# Substitutions in a minibinder against a STAS/SEC14 domain-containing protein

The starting design was a 72-residue, three-helix minibinder that laid its third helix across a largely hydrophobic surface of its target, a STAS/SEC14 domain-containing protein from Catalimonadaceae.

Starting design: MLRRRIRRKFKKLQRSEGNPEEAAKIMKEIIELYKEVDGDLTEEEVEELFKMLEEAAPVLLFFIYTLFGADQ

Target: MENTRIDWVQIDDADCLKFTFKDIFTHKEAMIASQEWKSSFQERVNNRFVVIFDAKAMKNYEPLARSVWQKTMTELKGQIESIWLVTDSKIIAAGAKIMSVFTSFNIKTVSAEENIILKKNSMAA

Modelled complex:
């Protein structure tokens, strides 16, 4: 029923779309979440949004789920302002540094959602 | 700076999904090239990434595969 949850949350007066992954991210979960993600962004096509991937409870994934998620991100990347990975893993945080350098996505990591800060640094380099 | 070599390694990594030994080998090559080119990782972060190679961290690979793949 609710392995992956999708919520709009407000942080520092910004609307953020949060995905909470749990246990195994399956193909079925990815199809459902992808459809909801696309619908939500389509309602406001001229807006860019912060995306939050809360992976603290995530343990694994199915390859077809990864394929769906990758395609969805390709389609929606023009509306993605930044991506925040919420994780306790130092390994994931270190990997995110490499991904931030070699992708055009603005990727940051925090250990808890309450540590996300969007207003302090409004200057884009 | 050889960003093109690192990007080619990420494409090769994409083909290793489902093969954790191959993924770890390719990730090691990426980390070694990244150290030579940019050097923005601390020694602790390098050690943590090498630990990922031993422990097969599927969640890290999920985000690498999706983010790098979507940017291409």
């Amino acid at each position: 029923m609710e392995n992956t949850r999708i919520d709009w949350v407000q942080i520092d007066d910004a609307d953020c779309l949060k995905f909470t992954f749990k246990d195994i991210f399956t193909h079925k979960e990815a199809m459902i979440a992808s459809q909801e993600w696309k619908s939500s962004f389509q309602e406001r096509v001229n807006n860019r949004f912060v995306v939050i991937f809360d992976a603290k409870a995530m343990k694994n994934y199915e390859p077809l789920a990864r394929s769906v998620w990758q395609k969805t991100m390709t389609e929606l990347k023009g509306q993605i302002e930044s991506i925040w990975l919420v994780t306790d893993s130092k390994i994931i945080a270190a990997g995110a540094k490499i991904m931030s350098v070699f992708t055009s996505f603005n990727i940051k990591t925090v250990s808890a959602e309450e540590n996300i800060i969007l207003k302090k640094n409004s200057m884009a380099a | 700076m050889l960003r093109r070599r690192i990007r080619r390694k990420f494409k090769k990594l994409q083909r290793s999904e489902g093969n954790p030994e191959e993924a770890a080998k390719i990730m090691k090559e990426i980390i070694e090239l990244y150290k030579e080119v940019d050097g923005d990782l601390t020694e602790e972060e390098v050690e943590e990434l090498f630990k990922m190679l031993e422990e097969a961290a599927p969640v890290l690979l999920f985000f690498i595969y999706t983010l790098f793949g979507a940017d291409q």

At the center, binder Phe62, Phe63 and Leu67 sat among the target's aromatic and aliphatic side chains. The first two helices covered target Ile98 and Phe102, while binder Glu17 and Asp71 made polar contacts at the edges. All the structures and shifts in binding that follow came from computation, not experiment.

## V59Q and F62D

In the first mutant, the substitutions fell on binder Val59, which touched target Met58, Lys59 and Ile92, and binder Phe62, which lay against target Phe25, Met58, Tyr61, Arg66 and Trp69. It ranked far lower than the starting design. No reliable pose emerged; burying a carboxylate among aromatic rings was probably costly, though the glutamine may have contributed.

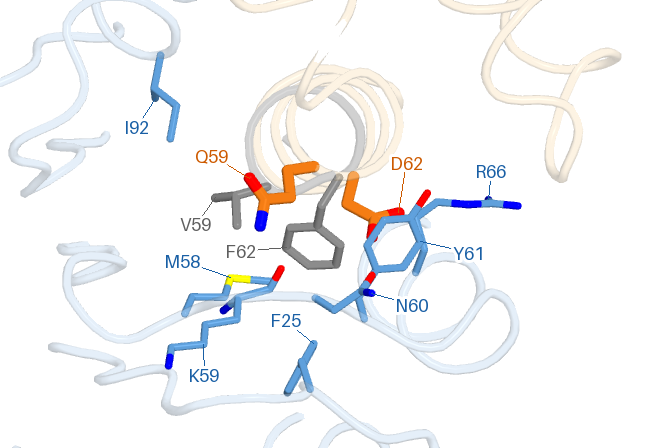
V59Q and F62D laid onto the earlier pose, with old side chains gray, new ones orange, and target residues, including Phe25, Met58 and Tyr61, blue. Only one of the repeated predictions is pictured each time, with dashes for its possible hydrogen bonds; the text follows the consensus of the predictions, so the two can differ.

## E17W

Binder Glu17 hydrogen-bonded to target Tyr61, touched Pro63 and formed a salt bridge with Arg66. Tryptophan here was expected to reduce affinity. It met target Ile91 instead, which apparently did not repay the lost polar contacts.

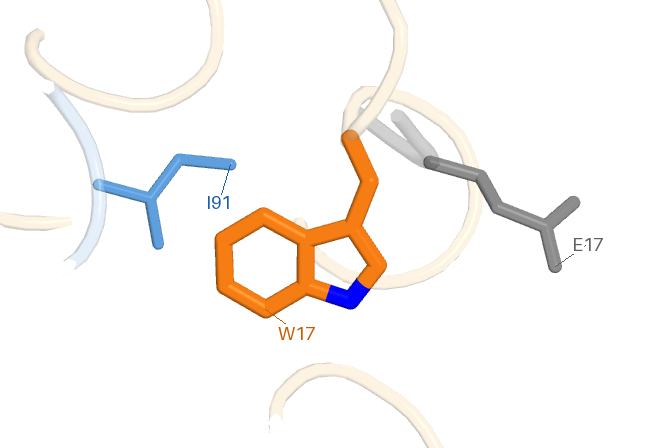
E17W beside target Ile91, with the old binder laid onto the new pose.

## E48I

Binder Glu48, on the third helix, rested against target Lys90. With isoleucine, the ranking hardly moved. The new side chain still reached that lysine, suggesting that the negative charge had added little.

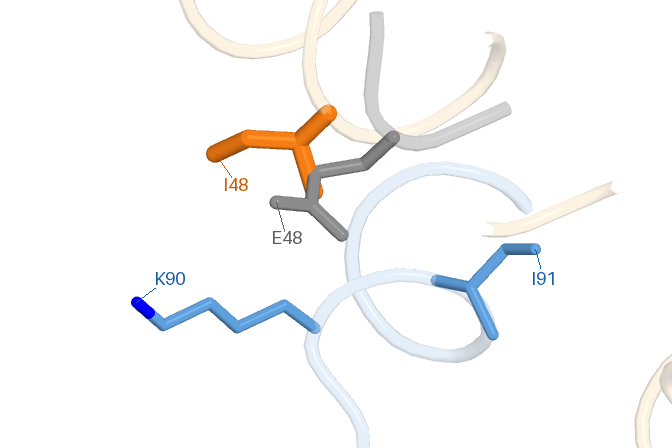
E48I beside target Lys90 and Ile91.

## F62V and D71H

This mutant changed the binder's central Phe62 along with its Asp71, which hydrogen-bonded to Ser104 in a target loop. A large reduction in affinity was predicted, and the binder could not be placed with confidence. Valine may have underfilled the aromatic pocket, and histidine may have disrupted the hydrogen bonds.

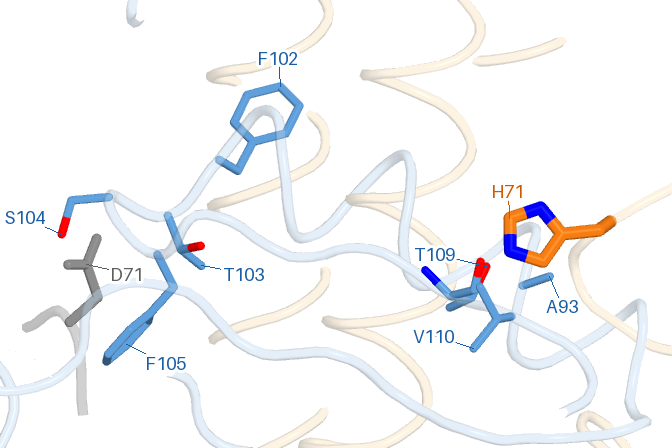
D71H laid onto the earlier pose, near target Thr103, Ser104 and Phe105.

## E48Q

Next, binder Glu48, the neighbor of target Lys90, became its uncharged counterpart, glutamine. The mutant ranked about level with the starting design. The glutamine only grazed target Lys90 and Ile91, so close contact here seemed dispensable.

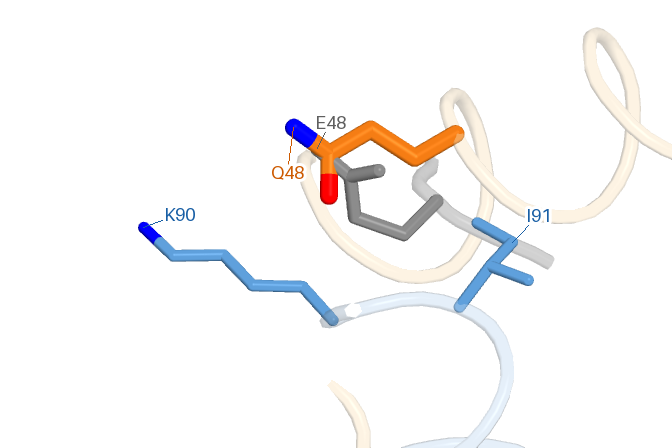
E48Q near target Lys90 and Ile91.

## L49V and A70D

Binder Leu49 touched target Ala94, while binder Ala70 nestled against target Met73 and Phe105, its backbone hydrogen-bonding to Lys77. Substituting both gave a lower-ranking mutant. The valine scarcely reached the target, and the aspartate traded nonpolar packing for a salt bridge with target Lys77. Lost packing at either site could have outweighed that ion pair.

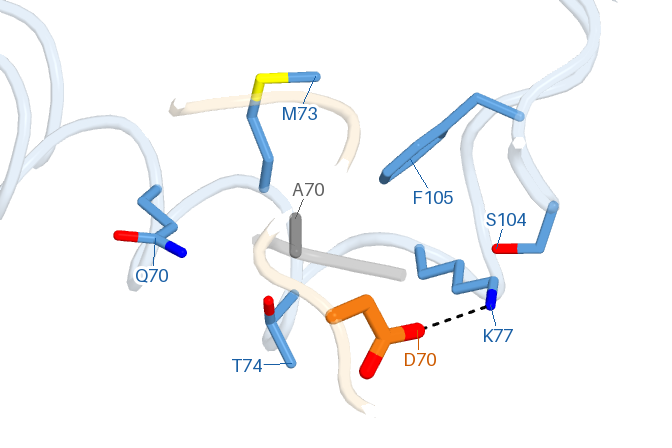
A70D among target Met73, Lys77 and Phe105.

## E48Y

Tyrosine brought an aromatic ring to where binder Glu48 had met target Lys90. Predicted affinity was essentially unchanged, and the starting design remained the current lead. The ring also leaned on the lysine; this position appeared indifferent to quite varied chemistry.

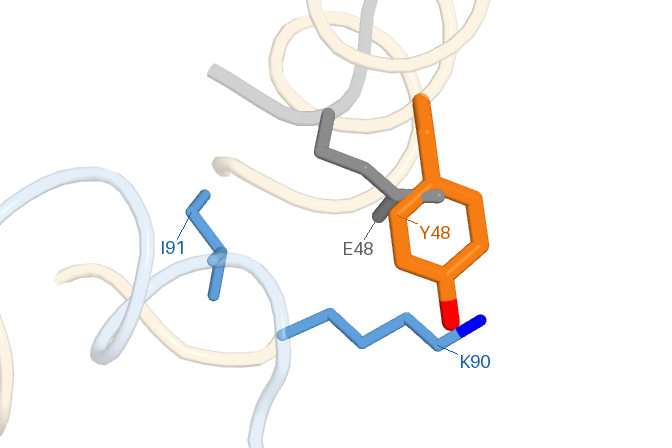
E48Y alongside target Lys90 and Ile91.

## M52Q and Y65L

On the third helix, binder Met52 contacted target Ile91, and binder Tyr65 lay against target Tyr61 and Arg66. The double mutant ranked far higher and became the current lead. The glutamine only brushed the target, and the leucine kept just the Arg66 contact. Elsewhere, binder Ala56 reached target Ile92 and binder Thr66 reached target Met73, although binder Phe10 lost its contacts. Perhaps the helix seated better, but the contacts did not explain so large a gain or show which substitution supplied it.

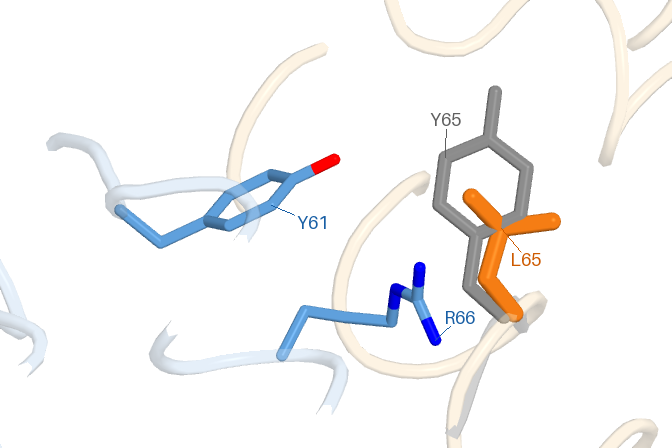
Y65L beside target Tyr61 and Arg66.

## L53F and L60I

In the current lead, binder Leu53 skimmed target Ile91, and binder Leu60 touched target Ile92. This pair of substitutions was expected to reduce affinity. Both new residues packed against target Ile91, so added hydrophobic contact was evidently not enough. The bulky ring or the branched isoleucine may have fitted the helix poorly.

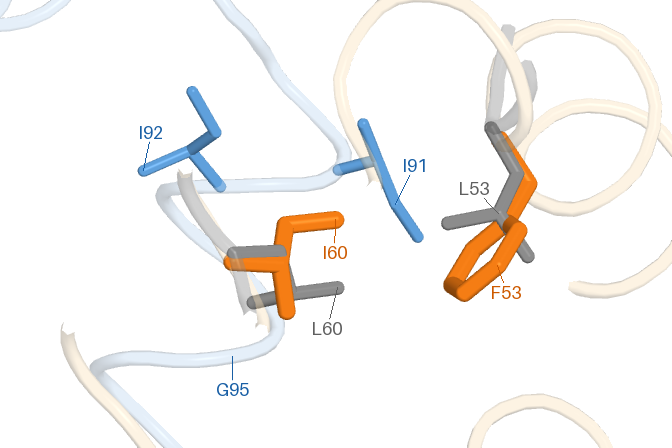
L53F and L60I near target Ile91, Ile92 and Gly95.

## A56Q and I64V

Binder Ala56 sat against target Ile92, and binder Ile64 against target Met99. Lengthening the first and shortening the second left the ranking about where it was. The glutamine extended to target Ser89 and Ile91 while the valine still met Met99, so both seemed to be accommodated.

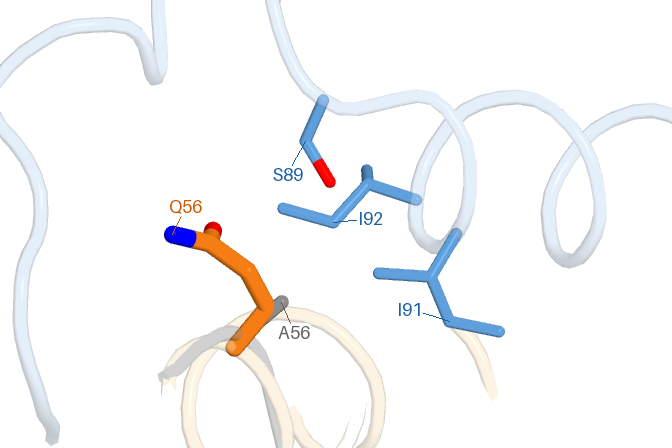
A56Q beside target Ser89, Ile91 and Ile92.

## G18E and L67F

Binder Gly18, in a loop, had no lasting target contact, whereas binder Leu67 touched target Met73, Met99 and Phe105. Together, the substitutions were expected to enhance affinity, and both were carried forward. The glutamate met target Pro63. The phenylalanine kept target Met73 and Met99 and exchanged Phe105 for Phe53, Ile83 and Ile107. It plausibly filled the hydrophobic pocket more completely, though its share of the gain was not isolated.

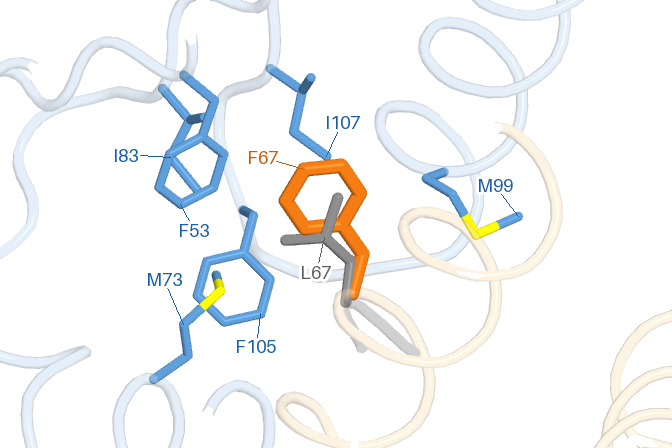
L67F among target Phe53, Met73, Ile83, Met99 and Ile107.

## L65Y and F67L

This mutant restored the original residues at binder Leu65, beside target Arg66, and binder Phe67, in the hydrophobic pocket. It ranked lower than the current lead. The tyrosine regained target Tyr61, but the leucine fell short of target Phe53 and Ile83. At least one of the replaced residues therefore seemed to matter.

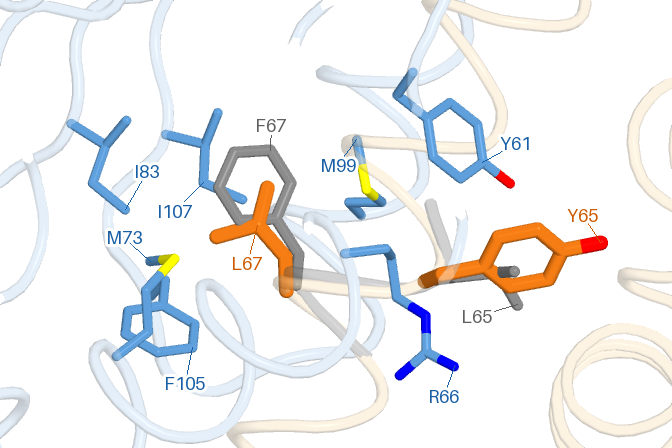
L65Y and F67L with target Tyr61, Arg66, Met73 and Ile83.

## A57L

Binder Ala57 lay on the third helix without consistently touching the target. The leucine mutant ranked higher and took over as the current lead. Leucine made no stable contact either, but binder Arg7 gained packing against target Phe102, and binder Phe10 against target Ile98 and Phe102. The benefit was probably indirect, perhaps through better packing between the binder's own helices.

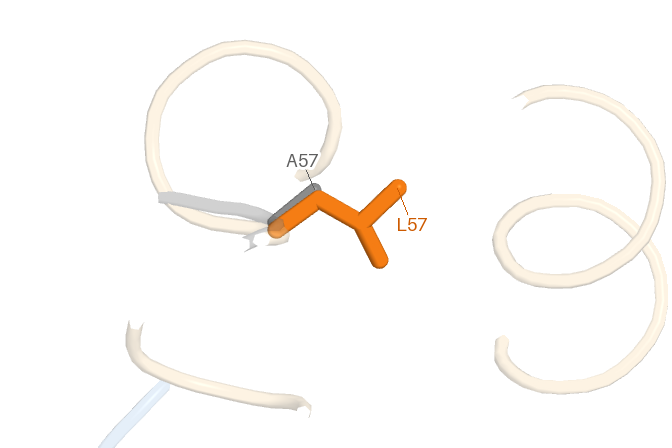
A57L, with no target residue close enough to be drawn.

## F67E and G69M

Binder Phe67 reached in to target Phe53 and Ile83, while binder Gly69 lightly brushed target Gln70 and Thr74. Replacing them was predicted to reduce affinity. The glutamate lost those deep contacts and hydrogen-bonded to target Thr103, and the methionine met target Gln70. A charge in the nonpolar pocket was the likelier cause.

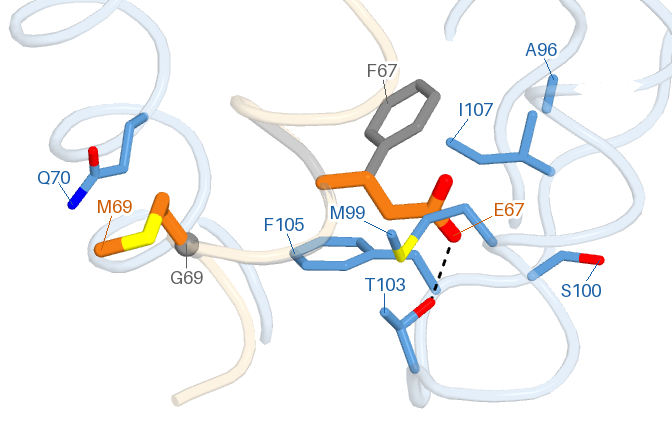
F67E and G69M near target Gln70, Met99, Thr103 and Phe105.

## E18D and D71G

Binder Glu18 touched target Pro63, and binder Asp71 lay along the target loop around Ser104. Shortening both made no appreciable difference to the ranking, and neither substitution was kept. The new aspartate let go of the target, but the glycine hydrogen-bonded to target Ser104 through its backbone, which may have compensated for the missing side chain.

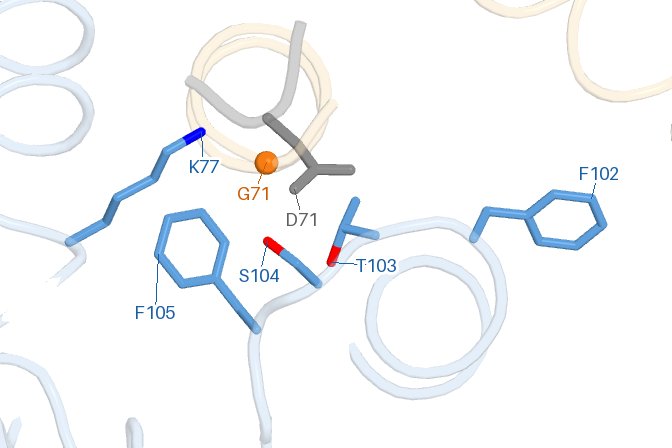
D71G beside target Thr103, Ser104 and Phe105.

## A56Q

Binder Ala56, still against target Ile92, was now substituted alone. The mutant ranked alongside the current lead, which stayed in place. Glutamine again added target Ser89 and Ile91; the cost of partly burying an amide may have cancelled the extra packing.

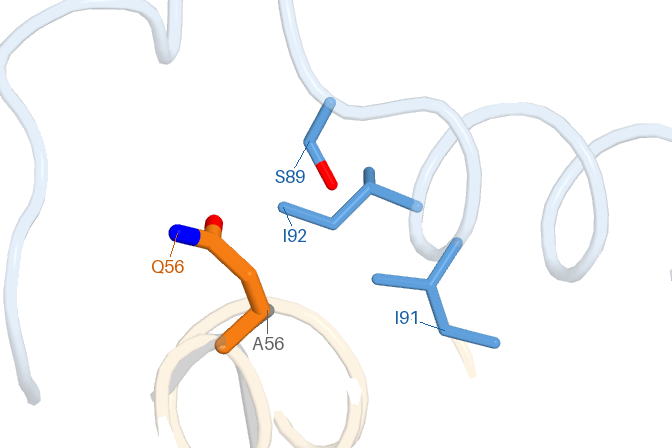
A56Q with target Ser89, Ile91 and Ile92.

## E17I and F62Y

Binder Glu17 made its polar contacts with target Tyr61 and Arg66, and binder Phe62 sat among target Phe21, Phe25 and Trp69. These substitutions were expected to reduce affinity sharply. With no trustworthy pose, the cause stayed uncertain: the pocket may not have accepted a hydroxyl, and isoleucine could not form the salt bridge.

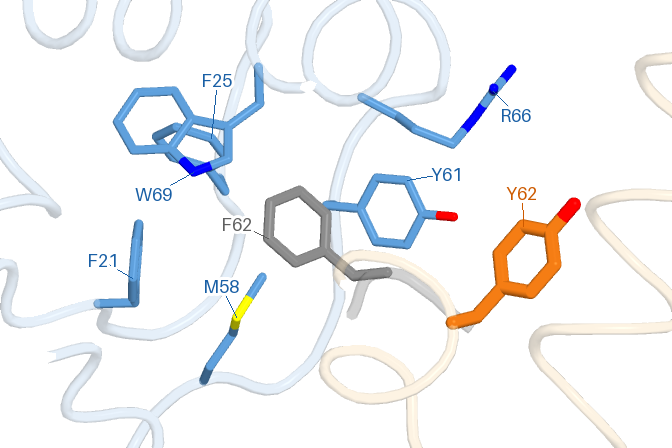
F62Y among target Phe21, Phe25, Tyr61 and Trp69.

## A70F

Binder Ala70 tucked its methyl group against target Met73 and Phe105. With phenylalanine, the design ranked lower. The ring kept target Phe105 but met Thr74 in place of Met73, and binder Tyr34 lost target Val101 and Phe102. The added bulk probably nudged the binder out of position.

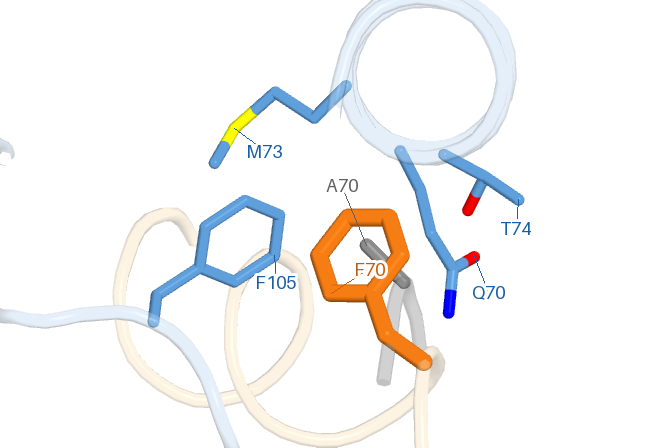
A70F near target Met73, Thr74 and Phe105.

## The design with G18E, M52Q, A57L, Y65L and L67F

The best design overall carried these five substitutions. It ranked far higher than the start, and its interface was confidently predicted.

Final design: MLRRRIRRKFKKLQRSEENPEEAAKIMKEIIELYKEVDGDLTEEEVEELFKQLEEALPVLLFFILTFFGADQ

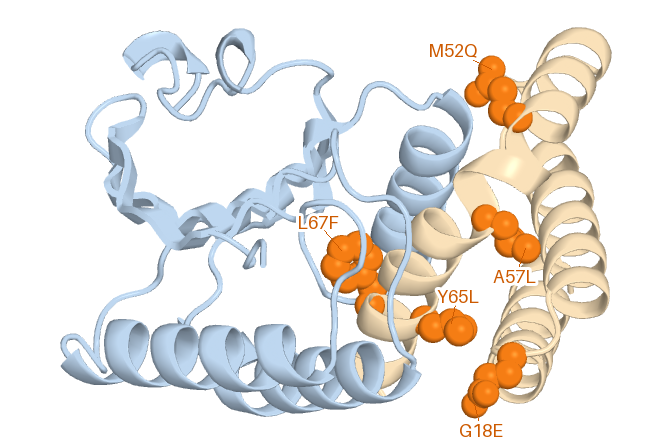
The final complex, with the target pale blue, the binder pale orange, and side chains that differ from the start as orange spheres.

## What this target wanted from a binder

The predictions favored a hydrophobic helix face built around binder Phe62, Phe63 and Phe67. Every mutant that replaced Phe62 ranked far lower, although each carried a second substitution, and Phe63 was never varied. At binder position 67, the favored designs had a ring reaching target Phe53 and Ile83. They also had leucine at binder position 57, probably as internal support, and the pairing of binder Gln52 with Leu65.

At the edges, the predictions favored a small alanine at binder position 70 and a glutamate at binder position 17, facing target Tyr61 and Arg66. Binder position 48 accepted varied side chains, and positions 18, 56, 64 and 71 tolerated some change without benefit. The predictions argued against charges in the hydrophobic pockets, bulk or charge at binder position 70, and the pairing of L53F with L60I. Added contacts alone were no guarantee of higher predicted affinity.